Biochemist: The target is bacteriohemerythrin from Treponemataceae: MINVFKWDESLSTGFDEVDNQHKKLIRVIEDVHQAMEAADRDEADAGLKLAKDLKRLTDYTLYHFTEEEDLMRRNGFPGLESHKKEHEAFVAKITAQIKGLAASDAEASFQLYRFLGSWLLAHIARSDQEWAAFISQKA
The starting nanobody, numbered sequentially like the target, is: QVQLQESGGGLVQAGGSLRLSCAASGNTSGIIFMGWYRQAPGKEREFVAGILLRSTRYADSVKGRFTISRDNAKNTVYLQMNSLKPEDTAVYYCAARPRLPIELYWGQGTQVTVSS

The two are predicted to dock like this:
Amino acid sequence: MINVFKWDESLSTGFDEVDNQHKKLIRVIEDVHQAMEAADRDEADAGLKLAKDLKRLTDYTLYHFTEEEDLMRRNGFPGLESHKKEHEAFVAKITAQIKGLAASDAEASFQLYRFLGSWLLAHIARSDQEWAAFISQKA
Amino acid sequence: QVQLQESGGGLVQAGGSLRLSCAASGNTSGIIFMGWYRQAPGKEREFVAGILLRSTRYADSVKGRFTISRDNAKNTVYLQMNSLKPEDTAVYYCAARPRLPIELYWGQGTQVTVSS
């Protein structure tokens, strides 16, 4: 069974606020995907909707990463700097791909969507579990 | 590769109890999640209960009735199901997530049938 781009409880960090933010990110990525499909079908106003949803994605991503990093810092997670580098690399990658998207075709849009989903799920399922386990173990 | 083996399913009357077990074998180092899902006929598979590294989670429909626990020495999780209702009837699947890949590994499933 493949659970791509959909929230699942096995992705929980055990922290409701973070879990809710992850659910929101997954939804925004799906909104971007729907907007890309509408643009591929040449639907009216699809380009404006896509631009709006891409902005929602970048804004919410930065907000969410700041919240996660603050949580790690407040709790003394020793892997904070390495985790921040993962966040920075992701932001740089999506920024570059979004710039290329404005100049490119539907294939680039689809590749961006696949990257977003794959990266986010892997990051949540692996990297985010590390700080969650550390913080949960502190007495 | 992780292999999962469920046991403990069966037929029980409403109000009764069952205890499910799921033993993990193979490359079990690095498992970060073990839990239970269920699938009733004609419905999507749904989350029931799970143990992450330090926390437990329950679906709202089973809170207060089901309890998940883990024996780390045996790499086994248990689902104690009390106050069973006919709507709990389903195939129950054990699932586990290693650090990679991001997909869940699944057991074969065990049937739980709750009669009125």
């Amino acid at each position: 069974m493949i659970n791509v781009f959909k929230w699942d409880e096995s992705l929980s960090t055990g922290f409701d606020e973070v879990d809710n933010q992850h659910k929101k990110l997954i939804r925004v990525i799906e909104d971007v995907h729907q907007a890309m499909e509408a643009a591929d079908r040449d639907e009216a106003d699809a380009g404006l909707k896509l631009a709006k949803d891409l902005k929602r994605l970048t804004d919410y991503t930065l907000y969410h990463f700041t919240e996660e990093e603050d949580l790690m810092r407040r709790n003394g997670f020793p892997g904070l700097e390495s985790h921040k580098k993962e966040h920075e690399a992701f932001v740089a990658k999506i920024t570059a791909q979004i710039k290329g998207l404005a100049a490119s075709d539907a294939e680039a849009s689809f590749q961006l969507y696949r990257f977003l989903g794959s990266w986010l799920l892997a990051h949540i399922a692996r990297s985010d579990q590390e700080w969650a386990a550390f913080i949960s173990q502190k007495a | 590769q992780v292999q999962l083996q469920e046991s403990g399913g069966g037929l029980v009357q409403a109000g009764g109890s069952l205890r499910l077990s799921c033993a993990a074998s193979g490359n079990t180092s690095g498992i970060i999640f073990m839990g239970w899902y269920r699938q009733a006929p004609g419905k999507e598979r749904e989350f029931v209960a799970g143990i992450l590294l330090r926390s437990t989670r329950y679906a709202d429909s089973v809170k207060g009735r089901f309890t998940i626990s883990r024996d780390n020495a045996k790499n086994t999780v248990y689902l104690q199901m009390n106050s069973l209702k006919p709507e709990d009837t389903a195939v129950y699947y054990c699932a586990a997530r290693p650090r990679l890949p991001i997909e869940l590994y699944w057991g074969q499933g065990t049937q739980v049938t709750v009669s009125s």

Structural biologist: All structures and effects here are computational predictions, and real binding may differ.

Biochemist: Would glutamate in place of the binder's Leu53 strengthen its grip?

Structural biologist: No, the predicted grip weakens. Leu53, in CDR2, rests against the target's Ala133, and with glutamate no reliable pose emerges. A charge probably sits poorly against that nonpolar methyl group.

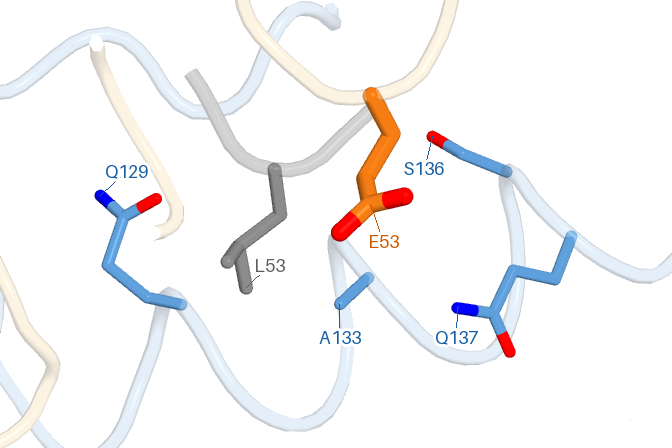
Glutamate in place of Leu53 near target Gln129, Ala133, Ser136 and Gln137, with the old side chain gray, the new orange and the target's residues blue. These views use one predicted model apiece and draw its polar contacts as dashes; the text counts only contacts that most of the models share.

Biochemist: What is the impact of lysine in place of Leu52, methionine in place of Leu53, phenylalanine in place of Leu100 and isoleucine in place of Leu104?

Structural biologist: Predicted binding strength drops sharply. Originally Leu52 lies against the target's Ser12, Leu53 against Ala133 and Leu100 against Arg126, while Leu104 grazes Asp8 and Ser10. The variant has no dependable pose, and no single mutation can be blamed.

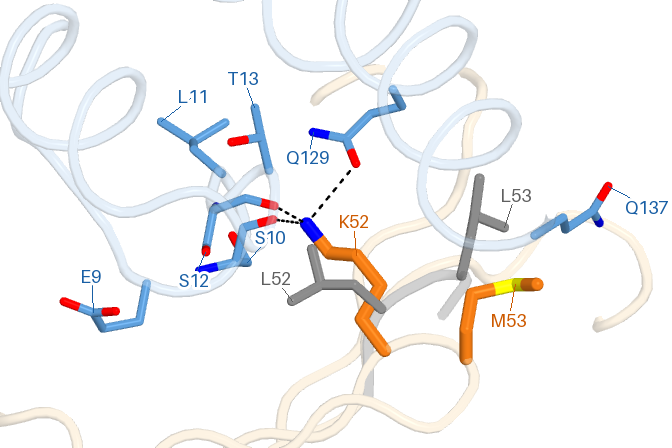
Lysine in place of Leu52 and methionine in place of Leu53, with target residues 9 to 13, Gln129 and Gln137.

Biochemist: How does histidine in place of Arg57 alter recognition?

Structural biologist: Modelled recognition becomes far worse. This CDR2 arginine forms salt bridges with the target's Glu9 and Asp16 and touches Ser12. Histidine, shorter and mostly neutral, presumably cannot serve that acidic patch, and the complex becomes uncertain.

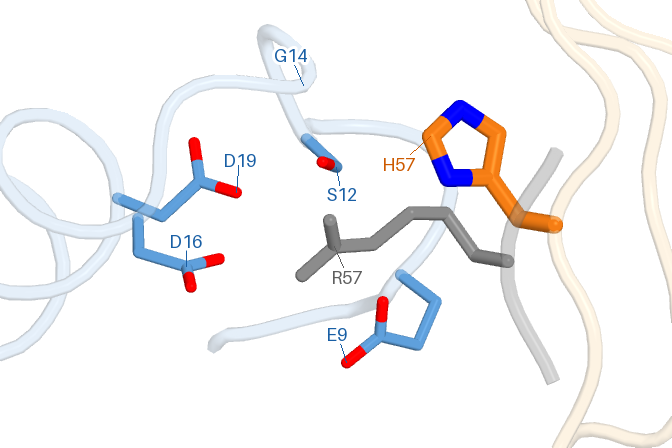
Histidine in place of Arg57, with target Glu9, Ser12, Asp16 and Asp19.

Biochemist: Would tyrosine in place of Glu103 hurt how the binder sticks?

Structural biologist: Yes, it's predicted to hurt. Glu103, in CDR3, only brushes the target's Met1, yet tyrosine leaves no convincing pose. So faint a contact doesn't explain the loss.

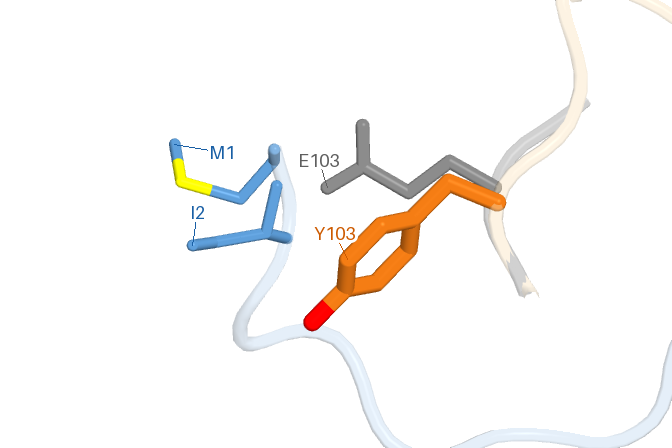
Tyrosine in place of Glu103, with target Met1 and Ile2.

Biochemist: Would phenylalanine in place of Ile102 tighten the grip?

Structural biologist: No, the expected grip is much weaker. Ile102, also in CDR3, nestles against the target's helical Leu121 and Ala122. Phenylalanine is hydrophobic too, but the variant cannot be placed reliably, so the ring may be too bulky.

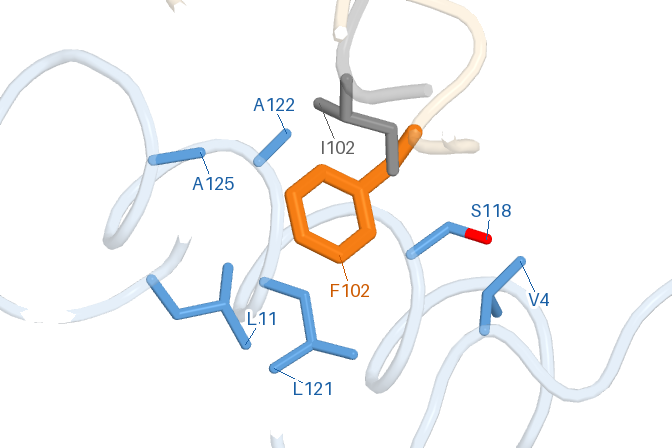
Phenylalanine in place of Ile102, with target Leu121, Ala122 and Ala125.

Biochemist: What does glycine in place of Leu100 do to binding strength?

Structural biologist: Predicted strength increases, making this the working design. Leucine leans on the target's Arg126, whereas glycine forms a backbone-to-backbone hydrogen bond with Ala125. Losing the side chain probably lets CDR3 approach the helix. The binder's Leu52 also gains contact with Thr13, and Arg99 with Gln129, while Arg97 trades a hydrogen bond to Ser10's side chain for packing and Ile102 leaves Ala122.

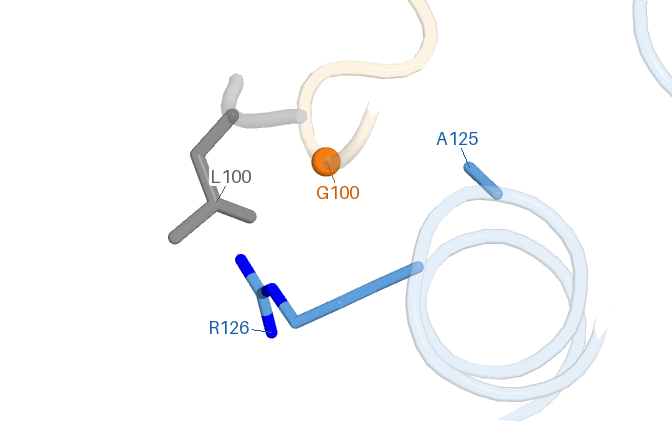
Glycine in place of Leu100, with target Ala125 and Arg126.

Biochemist: How does recognition change with threonine in place of Ile32, valine in place of Leu52, lysine in place of Arg97 and arginine in place of Pro98?

Structural biologist: Computed recognition improves, and all four join the working design. Thr32, in CDR1, only skims the target's Gln129, where isoleucine packs. Val52 keeps Ser12 but loses Thr13. Lys97 stays against Ser10, without arginine's hydrogen bond to that residue's backbone or its contact with Ala125. Neither residue at 98 touches the target steadily. The binder's Leu53 gains Ala132, but these mostly thinner contacts don't explain the improvement or single out a mutation.

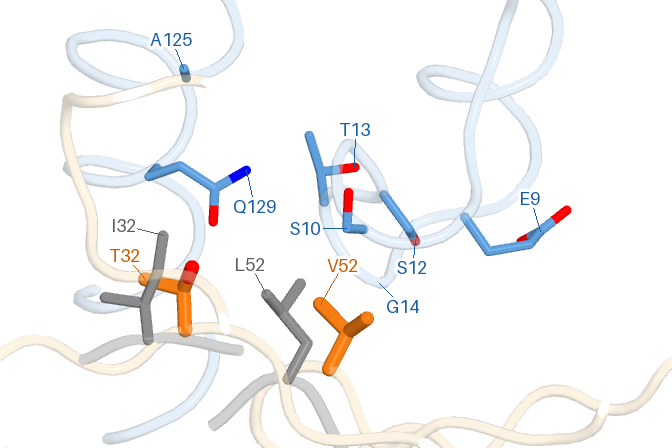
Valine in place of Leu52 and threonine in place of Ile32, with target Ser12, Thr13 and Gln129.

Biochemist: Would it hurt to put phenylalanine in place of Val52, glycine in place of Leu53, arginine in place of Lys97 and leucine in place of Gly100?

Structural biologist: Yes, it's predicted to hurt badly. Phe52 spreads from the target's Ser12 onto Glu9 and Ser10, and Arg97 hydrogen-bonds to Ser10 and touches Ala125. But Gly53 gives up leucine's hold on Ala132, Ala133 and Ser136, and Leu100 loses the backbone bond to Ala125. Those losses plausibly outweigh the gains, though this round cannot separate them.

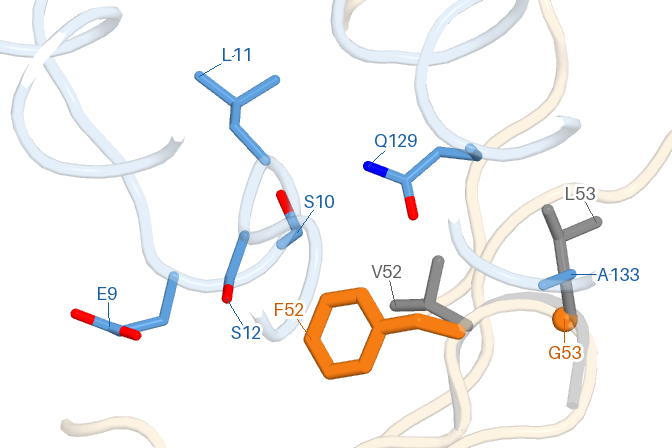
Phenylalanine in place of Val52 and glycine in place of Leu53, with the old binder laid onto the new pose near target Glu9, Ser10, Ser12 and Ala133.

Biochemist: Would the grip strengthen with isoleucine in place of Val52, phenylalanine in place of Arg57, aspartate in place of Lys97 and valine in place of Ile102?

Structural biologist: No, the modelled grip weakens greatly, with no trustworthy pose. In the working design, Val52 meets the target's Ser12, Lys97 meets Ser10 and Ile102 meets Leu121, while Arg57 pairs with Glu9, Asp16 and Asp19. Phenylalanine cannot form those salt bridges, making it a suspect, but the others may contribute.

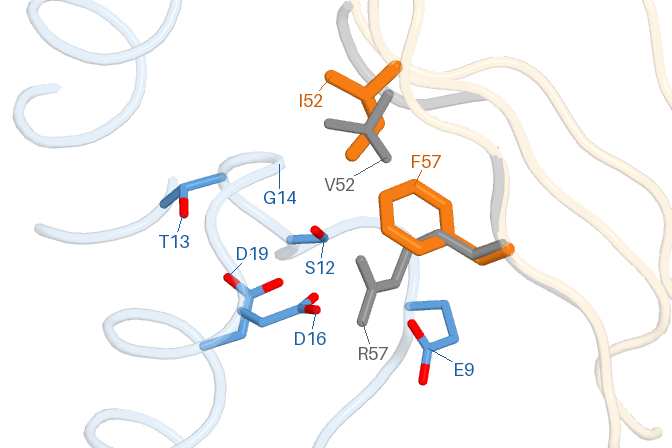
Phenylalanine in place of Arg57 and isoleucine in place of Val52, with the variant laid onto the earlier design's pose near target Glu9, Ser12, Asp16 and Asp19.

Biochemist: What is the impact of isoleucine in place of Val52, serine in place of Lys97, lysine in place of Gly100 and isoleucine in place of Leu104?

Structural biologist: Expected binding strength falls steeply, and the pose is again unresolved. The mutations involve Val52's contact with the target's Ser12, those of Lys97 and Leu104 with Ser10, and Gly100's bond to Ala125. A side chain at 100 could obstruct that close approach, although its effect isn't isolated.

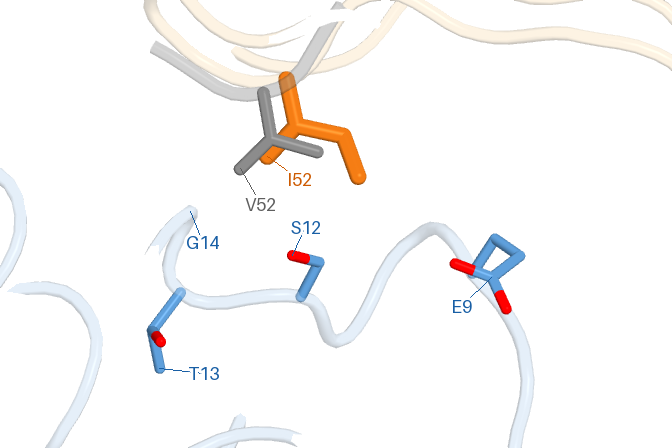
Isoleucine in place of Val52, with target Glu9, Ser12, Thr13 and Gly14.

Biochemist: How does asparagine in place of Leu104 affect recognition?

Structural biologist: Predicted recognition is essentially unchanged, so the working design keeps leucine. Packing against the target's Ser10 becomes a hydrogen bond, and the binder's Ile102 regains Ala122. A small polar partner like serine apparently accepts either kind of contact here.

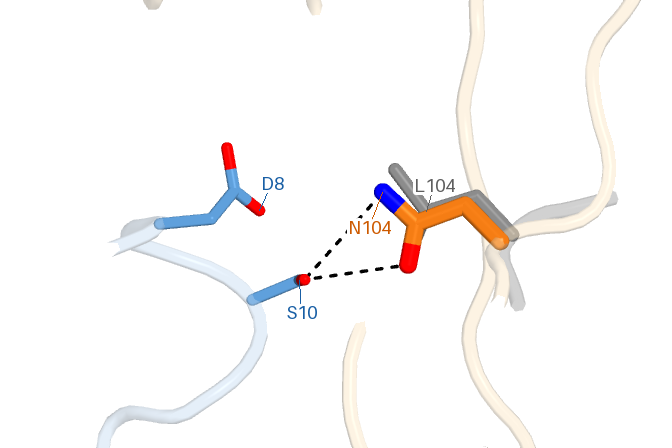
Asparagine in place of Leu104, with target Asp8 and Ser10.

Biochemist: Would asparagine in place of Phe33 hurt binding?

Structural biologist: Yes, it's predicted to hurt a great deal. This CDR1 ring covers the target's Glu9 and Ser10, while asparagine hydrogen-bonds to the backbone of Ser10 and Ser12. The binder's Lys97 gains Ala125, but Arg54 loses a hydrogen bond to Ser136's backbone. The new bonds probably cannot replace the surface the ring buries.

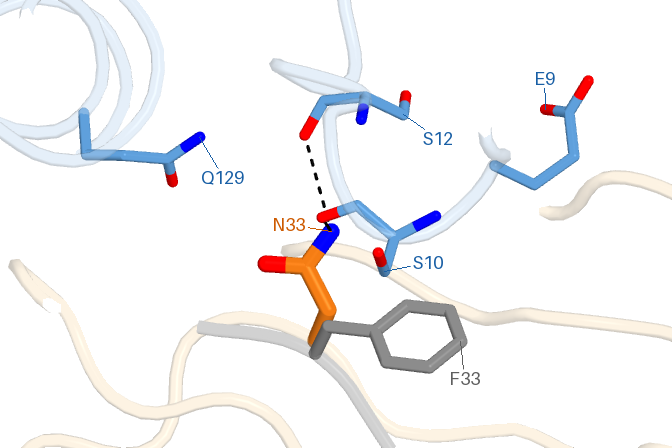
Asparagine in place of Phe33, with target Glu9, Ser10 and Ser12.

Biochemist: Would proline in place of Ser55 strengthen the grip?

Structural biologist: No, the computed grip is far weaker. Ser55 sits against Gly14 in a target loop, and proline yields no credible pose. Its rigid ring and missing amide hydrogen may distort CDR2.

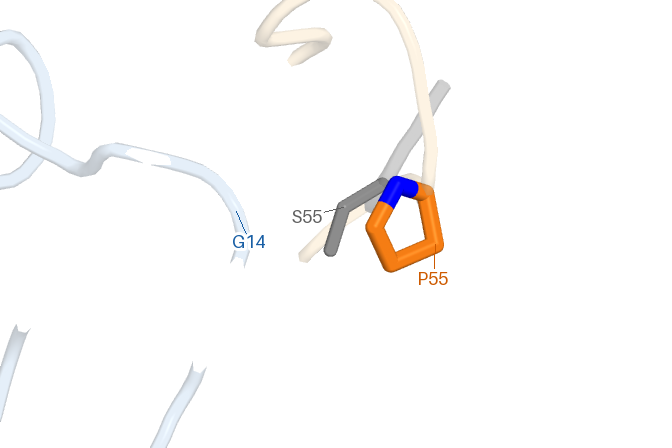
Proline in place of Ser55, with target Gly14.

Biochemist: What does histidine in place of Arg57 do to binding strength in the current working design?

Structural biologist: Predicted strength decreases. This time histidine has a pose, hydrogen-bonding to the target's Glu9 and Ser12, but the salt bridges to Glu9, Asp16 and Asp19 disappear. New hydrogen bonds from the binder's Thr32 to Gln129 and Lys97 to Ala125's backbone don't compensate. The acidic patch seems to need arginine's reach and charge.

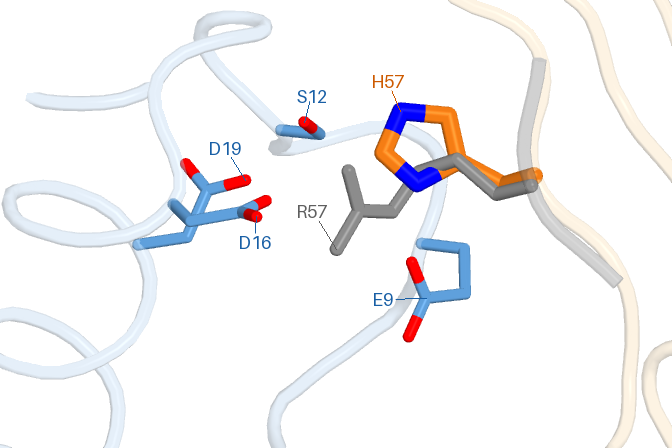
Histidine in place of Arg57, with target Glu9, Ser12, Asp16 and Asp19.

Biochemist: How does tyrosine in place of Gly100 alter recognition?

Structural biologist: Modelled recognition worsens greatly. Tyrosine lies against the target's Arg126, but position 100 loses its backbone bond to Ala125, even though the binder's Lys97 and Ile102 pick up contacts with that alanine. As with leucine, touching Arg126 seems a poor substitute for bringing the backbones together.

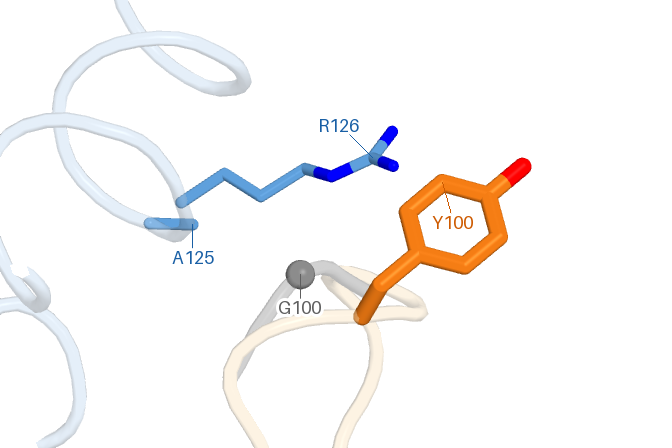
Tyrosine in place of Gly100, with target Ala125 and Arg126.

Biochemist: Would leucine in place of Arg99 hurt how the binder sticks?

Structural biologist: No, it's predicted to help, and it enters the working design. By now Arg99 simply rests on the target's Gln129 and Glu130, without its initial salt bridge to Glu130. Leucine keeps both contacts and adds Arg126, probably because it can lie along these side chains' carbon stems without bringing positive charge near Arg126. The binder's Thr32 also gains a hydrogen bond to Gln129, Lys97 gains one to Ala125's backbone, and Arg54 touches Gln137.

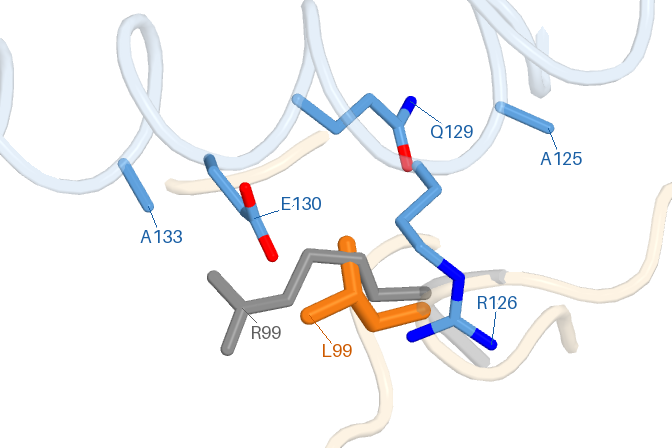
Leucine in place of Arg99, with target Arg126, Gln129 and Glu130.

Biochemist: Which design comes out best overall?

Structural biologist: This one, carrying Thr32, Val52, Lys97, Arg98, Leu99 and Gly100. It is predicted to be far better than the start, with a moderately confident interface: QVQLQESGGGLVQAGGSLRLSCAASGNTSGITFMGWYRQAPGKEREFVAGIVLRSTRYADSVKGRFTISRDNAKNTVYLQMNSLKPEDTAVYYCAAKRLGPIELYWGQGTQVTVSS

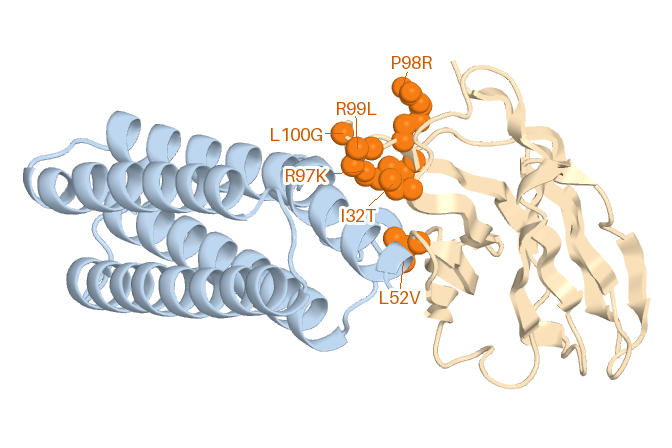
The whole final complex, target pale blue and binder pale orange, with side chains that differ from the start as orange spheres.

Biochemist: So what does this target want from a binder?

Structural biologist: Near the target's N-terminus, the predictions favor a long, positive side chain at binder position 57 for Glu9, Asp16 and Asp19, and an aromatic ring at 33 over Ser10. Framework Tyr37 and Phe47 meet Asp8 and Glu9, though neither is varied.

Along the target's helical surface from Leu121 to Gln137, they favor aliphatic side chains and a close backbone approach: leucine at binder position 53 against Ala132 and Ala133, leucine at 99 across Arg126, Gln129 and Glu130, isoleucine at 102 on Leu121, and glycine at 100 bonding to Ala125. The binder's Thr32, Val52 and Lys97 add contacts, but are supported only as a group with Arg98, and position 104 tolerates leucine or asparagine.

The predictions argue against removing the binder's charge at 57 or its ring at 33, and against glutamate at 53, proline at 55, bulk at 100, phenylalanine at 102 and tyrosine at 103.